Mutating a minibinder against a Lewinellaceae SRPBCC domain-containing protein

The target was an SRPBCC domain-containing protein from Lewinellaceae.

Target sequence: MENTVWEFQHAVTCQASCAQIWSFLTDVTNWERLEGTTVNWIRIYGPFDTGTNGETKMPGKMPQRWVIGPVEEERLMVIEVPLEGAVFYNRTELESLEEGKTRILRTMSLAGPNAAGMTDGMQAFEQNAPLGLAKMAREIEAKVAEERKNS

Starting binder: SEEVSPDEFEEIVERLYKKFRGKFFKLMNKIAKAAAKGNEDLLEEIAEKFPGFDDLDREDQVKLYRVFREHAFYFGLYLLNYD

In silico complex, binder last:
């Protein structure tokens, strides 16, 4: 069922290695901290690997289930968010540009029989998603800088 | 910064959804665009184009604007719950 009705790609350069970024991304407590106001809590029910379920509780809403799709360590992860008759995909890819410098590419997409009726909200997503990715990159860089001071 | 709590955020969004219904996503898109540009003054233009938006006081308008600027990933998923 490949009925993609919306797709949005954005990227940021992060002054960190793929391993450092991966360590950050696979710890869901980092997701919770970054999202603050829009999230009450995030939980993962198993190791960070394909097939593991998690949930995100947003204010005033029932917990939203997600599942970890494809994972290739230090290179690729996909978070799949099942909706009513649709699936939202958040694909993150890491490409080493040089030592300590990585391109983070995010591809967000929406597919499924009901997806066409959900695209009105996607324009706001396109405006804000790059800001969130940039914030994440800056936080990773700050964490790496702090770790360097302790070495 | 300080800031909207999750409960305050939800109340603001629900109020706007109930007031604007069929225009809700157009409103959200305008606020998101203002946030992406980093231009808070655009909230005044939004109030002119969406009668009733200024029933939400300026402090609450700014809180919502800042959520768009600071908390983008799950905010998009949050909006999908209104489709």
């Amino acid at each position: 069922m490949e009925n993609t009705v919306w797709e949005f790609q954005h990227a940021v350069t992060c002054q960190a290695s793929c391993a450092q970024i991966w360590s950050f991304l696979t710890d869901v407590t980092n997701w919770e901290r970054l999202e603050g106001t829009t999230v009450n809590w995030i939980r993962i029910y198993g190791p960070f690997d394909t097939g593991t379920n998690g949930e995100t509780k947003m204010p005033g809403k029932m917990p939203q289930r997600w599942v970890i799709g494809p994972v290739e360590e230090e290179r690729l992860m996909v978070i799949e968010v099942p909706l009513e008759g649709a699936v939202f995909y958040n694909r993150t890819e890491l490409e080493s540009l040089e030592e300590g410098k990585t391109r983070i590419l995010r591809t967000m997409s929406l597919a499924g029989p009901n997806a066409a009726g959900m695209t009105d909200g996607m324009q706001a997503f396109e405006q804000n998603a790059p800001l969130g990715l940039a914030k994440m990159a800056r936080e990773i860089e700050a964490k790496v800088a702090e770790e360097r001071k302790n070495s | 910064s300080e800031e909207v709590s999750p409960d305050e955020f939800e109340e603001i969004v629900e109020r706007l959804y109930k007031k604007f219904r069929g225009k809700f996503f157009k409103l959200m898109n305008k606020i998101a665009k203002a946030a992406a540009k980093g231009n808070e003054d655009l909230l005044e233009e939004i109030a002119e184009k969406f009668p009733g938006f200024d029933d939400l006081d300026r402090e609450d308008q700014v809180k919502l604007y800042r959520v768009f600027r600071e908390h983008a990933f799950y905010f998009g998923l949050y909006l999908l719950n209104y489709d």

All structures and binding outcomes here were computed, and none was checked by experiment.

1. The first candidate carried the binder mutations F25A, K33R and L80A, and was expected to reduce affinity relative to the starting design. In helix 2, F25 had rested on target D120 and G121 and K33 had grazed Q127, while L80 in helix 5 had met target M122. The candidate could not be placed reliably, perhaps because the alanines removed too much hydrophobic surface.

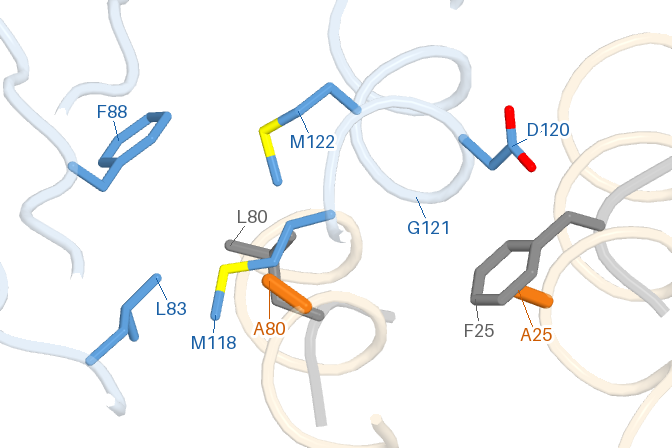
L80A and F25A near target D120, G121 and M122, with old side chains gray, new ones orange and target residues blue. Only one of the repeated predictions is pictured each time, with dashes for its possible hydrogen bonds; the discussion ignores those that don't recur across predictions.

2. P6Y and N29I, also made on the starting design, were expected to reduce affinity sharply. P6 in helix 1 had sat against target T37 and P59, and N29 in helix 2 had hydrogen-bonded to target Q123 and the A124 backbone. An isoleucine side chain cannot make those bonds, but without a dependable model neither mutation could be singled out.

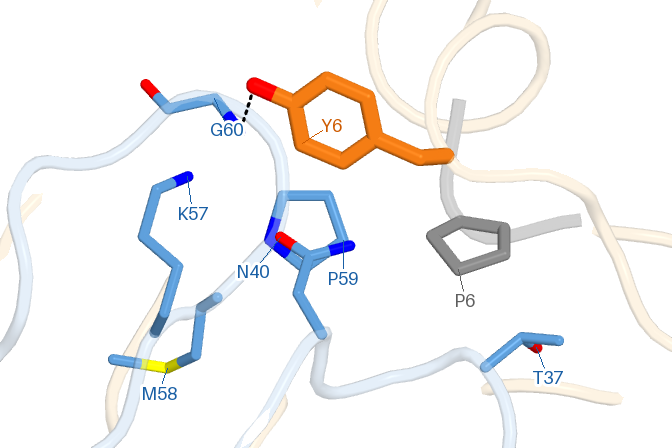
P6Y with target T37, P59 and G60.

3. Y74L and G76W, both in helix 5, were expected to reduce affinity. Y74 had lain among target E35, V39, I42 and T56, hydrogen-bonding to T56, whereas G76 had only brushed target F125. No clear binding mode emerged; leucine may have underfilled the tyrosine's site, or tryptophan crowded the glycine's.

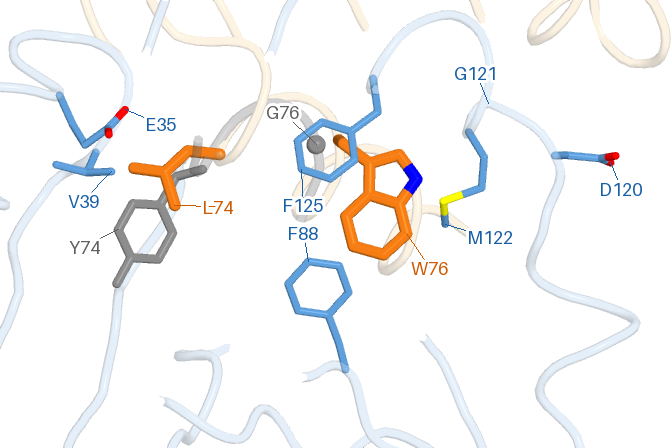
Y74L and G76W with target E35, V39 and F125.

4. Pairing Y74P with L79Y in helix 5 was expected to reduce affinity greatly. L79 had scarcely reached target A124, but the backbone of Y74 had hydrogen-bonded to target E35. Proline lacks an amide hydrogen and an aromatic ring, making it the likelier cause, though the complex was too uncertain to tell.

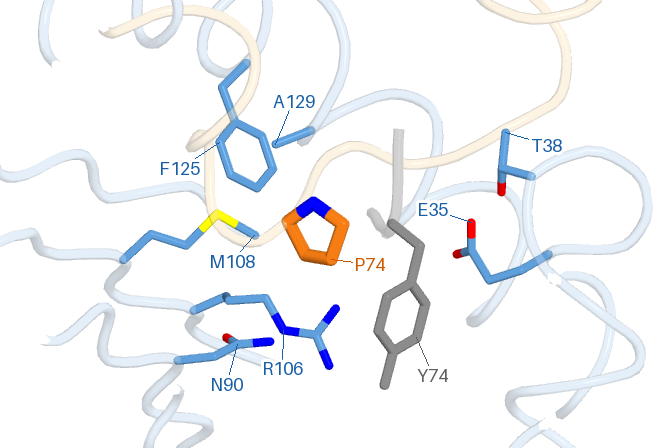
Y74P laid onto the earlier design's pose, with target E35, T38 and F125.

5. E14I, R69E and Y74W together were expected to reduce affinity substantially. E14 in helix 1 had formed a salt bridge with target K61, and R69 in helix 4 had skimmed target L131. With no trustworthy placement, the charge changes could not be separated from the larger ring at binder position 74. The starting design remained the current lead.

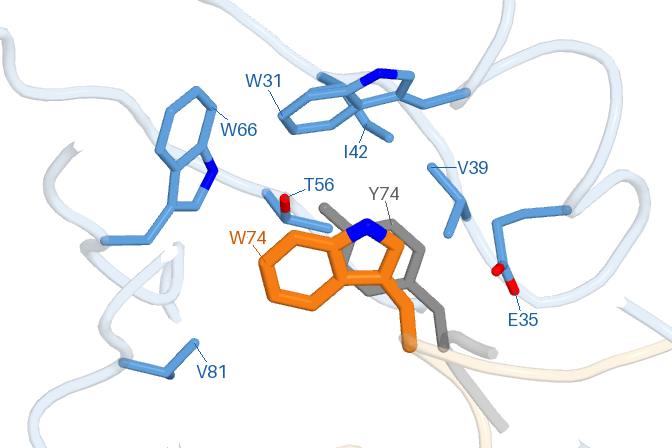
Y74W with target E35, V39, T56 and W66.

6. H71F and Y74W together were expected to enhance affinity greatly, and this candidate became the current lead. H71, in the loop before helix 5, had hydrogen-bonded to the backbone of target L34 and E35; F71 instead lay against target A124, F125, N128 and A129. W74 kept the backbone bond to target E35, gave up I42 and the T56 hydrogen bond, and reached M58, Q64, W66 and V81. Binder E70 gained a salt bridge to target K135, while binder N29, A32 and F68 lost some contact. Both rings plausibly buried more hydrophobic surface. Since Y74W was also in candidate 5, any benefit from it depended on the accompanying mutations.

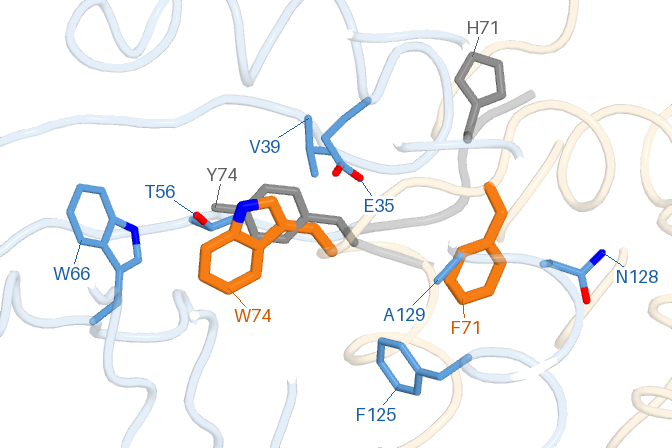
Y74W and H71F with target E35, W66, F125 and N128.

7. Against the new current lead, E14K, F25H and G76L were expected to reduce affinity. K14 lost the salt bridge to target K61, and H25 kept target D120 but not G121. L76 settled onto target A124 and F125 while binder F71 lost both, suggesting that the leucine competed with the ring for that surface.

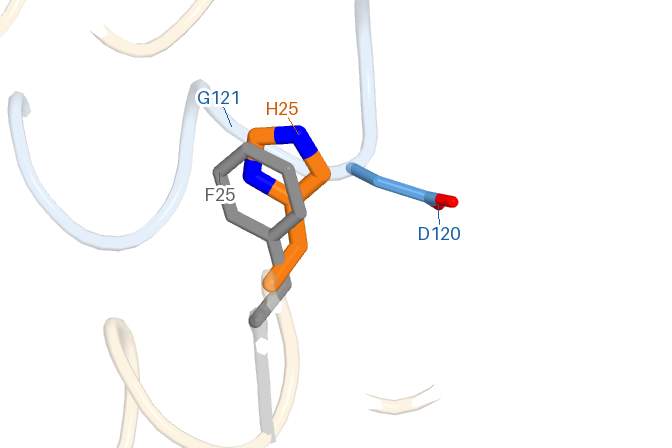
F25H with target D120 and G121.

8. The candidate with A32V, R69S and F71I was expected to reduce affinity severely. A32 in helix 2 had made a backbone hydrogen bond to target N128, which binder F71 also touched, and R69 had been peripheral. The docking was unresolved, but branched side chains may have fitted poorly around target N128.

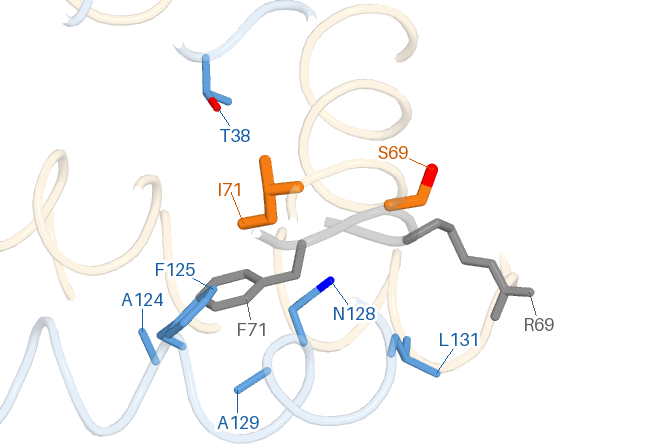
F71I and R69S with target F125, N128 and L131.

9. V4H, W74F and D83L were expected to reduce affinity by a wide margin. V4 in the N-terminal loop had touched target T37, and the C-terminal D83 had contacted target M118 and D120. Phenylalanine probably could not span the site that W74 had filled, although no reliable structure was available to show it.

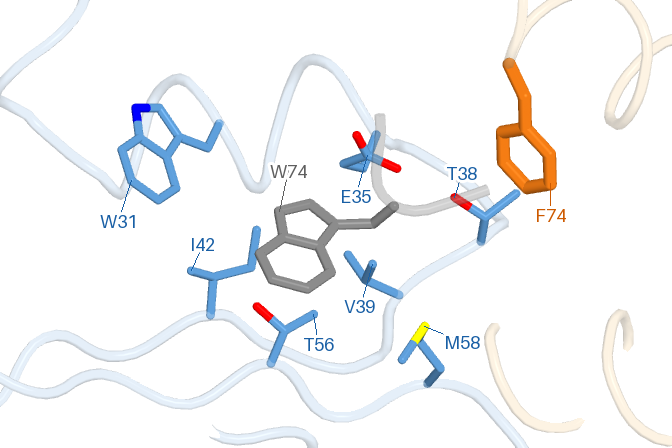
W74F laid onto the earlier design's pose, with target E35, V39, T56 and M58.

10. Combining F9M, E70V and F75L was expected to reduce affinity steeply. F9 in helix 1 and F75 in helix 5 had both leaned on target T38, and E70 in helix 4 had paired with target K135. Valine cannot keep that salt bridge, but the binder's position was uncertain and any of the mutations could have contributed.

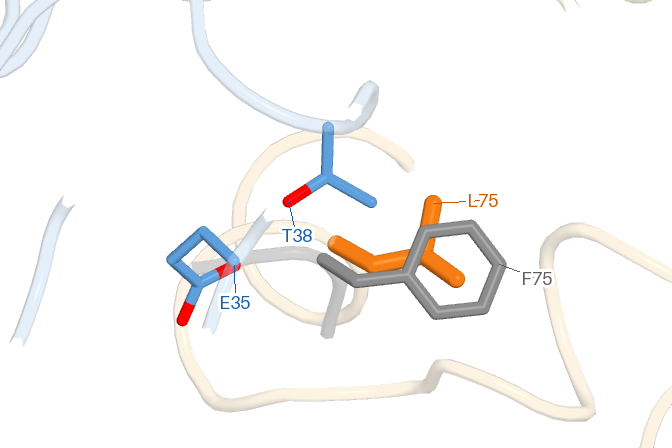
F75L with target E35 and T38.

11. V4I and F9L were expected to enhance affinity, and both entered the current lead. I4 made a backbone hydrogen bond to target T37 where valine had simply rested against it, and binder E3 now touched T37 too. L9 retained target T38, so that contact apparently needed no ring. The N-terminal segment may have seated more snugly.

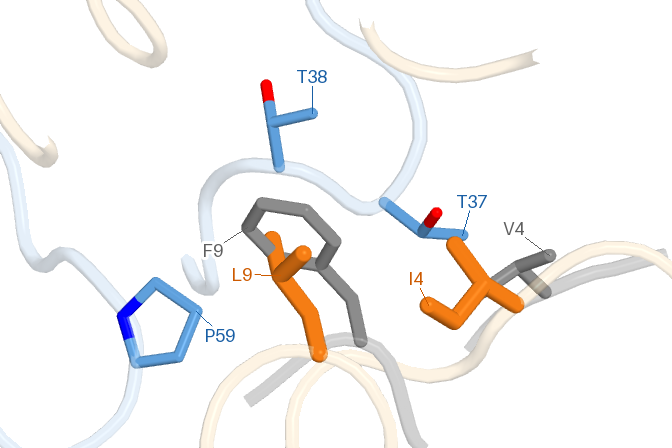
F9L and V4I with target T37, T38 and P59.

12. E3A with F71L was expected to reduce affinity strongly. A3, in the N-terminal loop, let go of target T37. L71 held target N128 but lost A124, F125 and A129, and binder L80 slipped off target F88. Leucine seemed unable to cover this helical surface as a flat ring had, though E3A may have shared the blame.

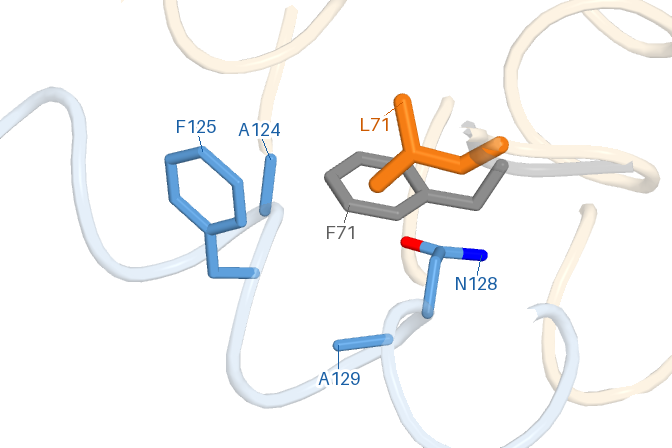
F71L with target A124, F125, N128 and A129.

13. The candidate bearing E10V, L77I and D83R was expected to enhance affinity and took over as the current lead. V10 in helix 1 kept target P59 but not G60. I77 in helix 5 stayed on target V81 and F88 and exchanged F125 for Q64. R83 kept target M118 and lost the hydrogen bonds to the D120 and G121 backbone, but no longer put a negative charge beside D120. Relief of that repulsion was a plausible contributor, though it was never tested alone.

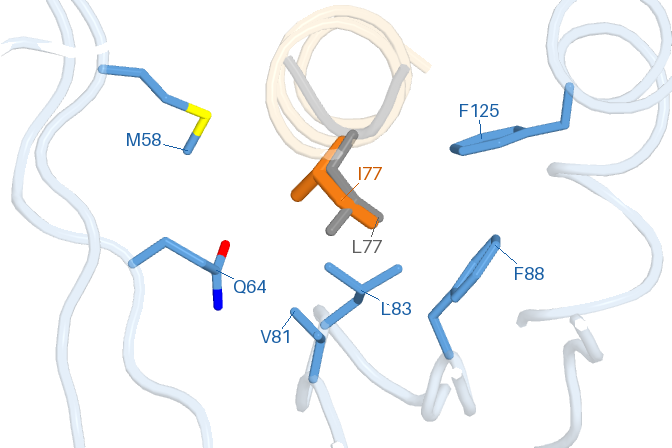
L77I with target Q64, V81, F88 and F125.

14. F25H and W74I were expected to reduce affinity greatly. H25 preserved the contacts with target D120 and G121. I74 still touched target E35, V39, T56 and M58, but fell short of W66 and V81 and lost the backbone bond to E35. The contacts thus pointed mainly to the missing indole.

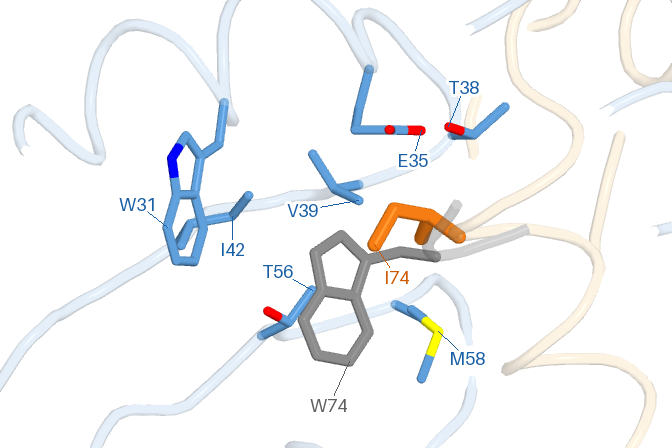
W74I with target E35, V39, T56 and M58.

15. Introducing F71I and I77A was expected to reduce affinity sharply. I71 kept target N128 and picked up L131 but left F125 and A129. A77 gave up target Q64, V81 and F88 for a glancing touch on F125. Binder L9, F25 and N29 also lost contacts, as though shrinking these side chains had loosened the wider interface.

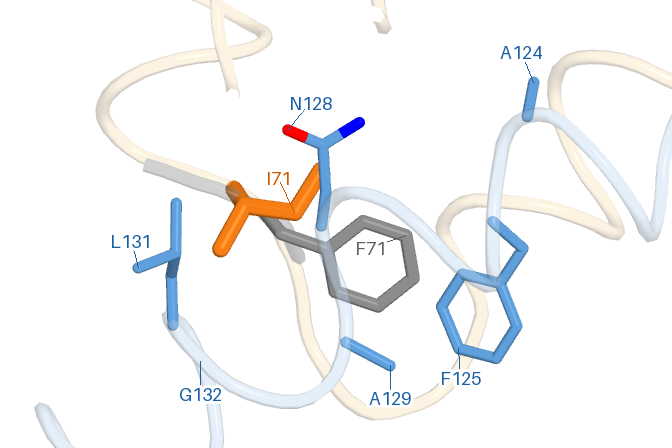
F71I with target F125, N128, A129 and L131.

16. K33V, F68M and I77K were expected to reduce affinity heavily. K33 had lain along target Q127, and F68 in helix 4 against target N128. The candidate found no convincing orientation. A charged lysine facing target V81 and F88 would be costly to bury, which offered one explanation.

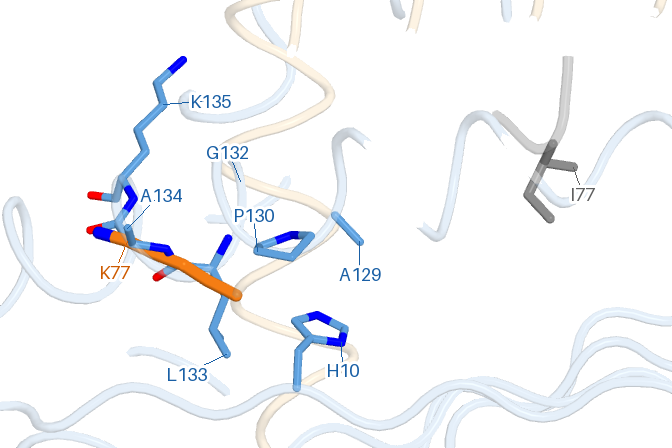
I77K laid onto the earlier design's pose, with target A129, G132 and L133.

17. F25Y, K33I and I77G were expected to reduce affinity substantially, leaving the current lead unchanged. The complex could not be modelled with confidence. Glycine removed the side chain that had met target V81 and F88 and may have weakened helix 5, while the effects of the helix 2 mutations, facing target D120, G121 and Q127, remained unknown.

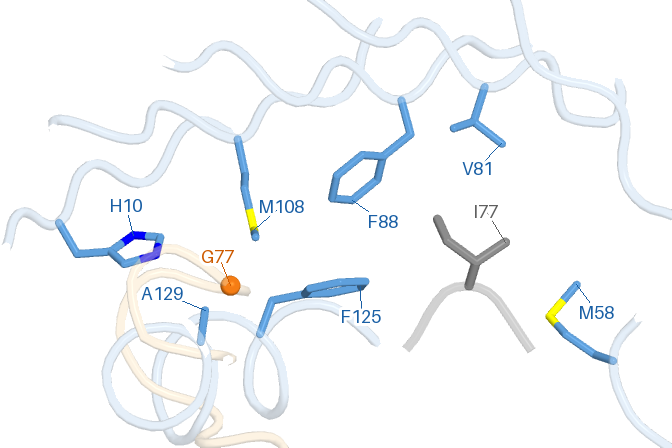
I77G laid onto the earlier design's pose, with target V81, F88 and F125.

The best design overall was candidate 13, carrying V4I, F9L, E10V, H71F, Y74W, L77I and D83R. Its interface was predicted with confidence, and together these mutations were expected to enhance affinity greatly over the start.

Final binder: SEEISPDELVEIVERLYKKFRGKFFKLMNKIAKAAAKGNEDLLEEIAEKFPGFDDLDREDQVKLYRVFREFAFWFGIYLLNYR

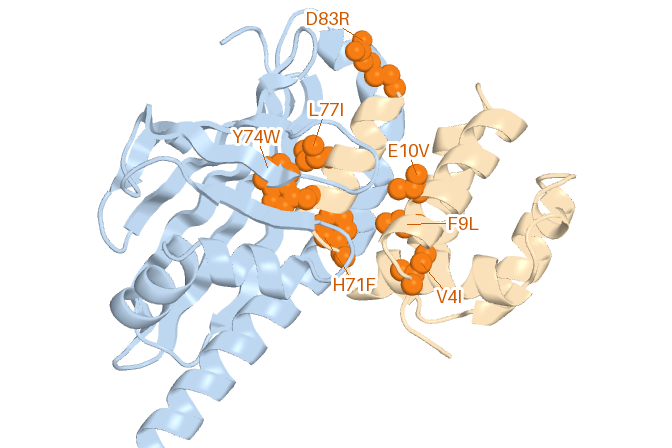
The final complex, with the target pale blue, the binder pale orange and side chains that differ from the start as orange spheres.

The predictions favored a hydrophobic interface centered on binder helix 5 and the loop before it, although mutations always came in groups and individual preferences were inferred. The core was phenylalanine at 71 against target F125, N128 and A129, tryptophan at 74 reaching target W66 and V81, and isoleucine or leucine at 77 on target V81 and F88. Binder F73 and L80 extended this patch over target F88 and F125, and the backbone of binder residues 73 and 74 hydrogen-bonded to target E35.

Around that core, the favored design kept F25 on target D120 and G121, N29 hydrogen-bonded to the target backbone, and E70 paired with target K135. It placed aliphatic residues at 4, 9 and 10 near target T37, T38 and P59, and arginine rather than an acid at 83. The predictions disfavored candidates with aliphatic residues at 71, smaller residues at 74, tiny or charged ones at 77, or bulk in place of binder G76.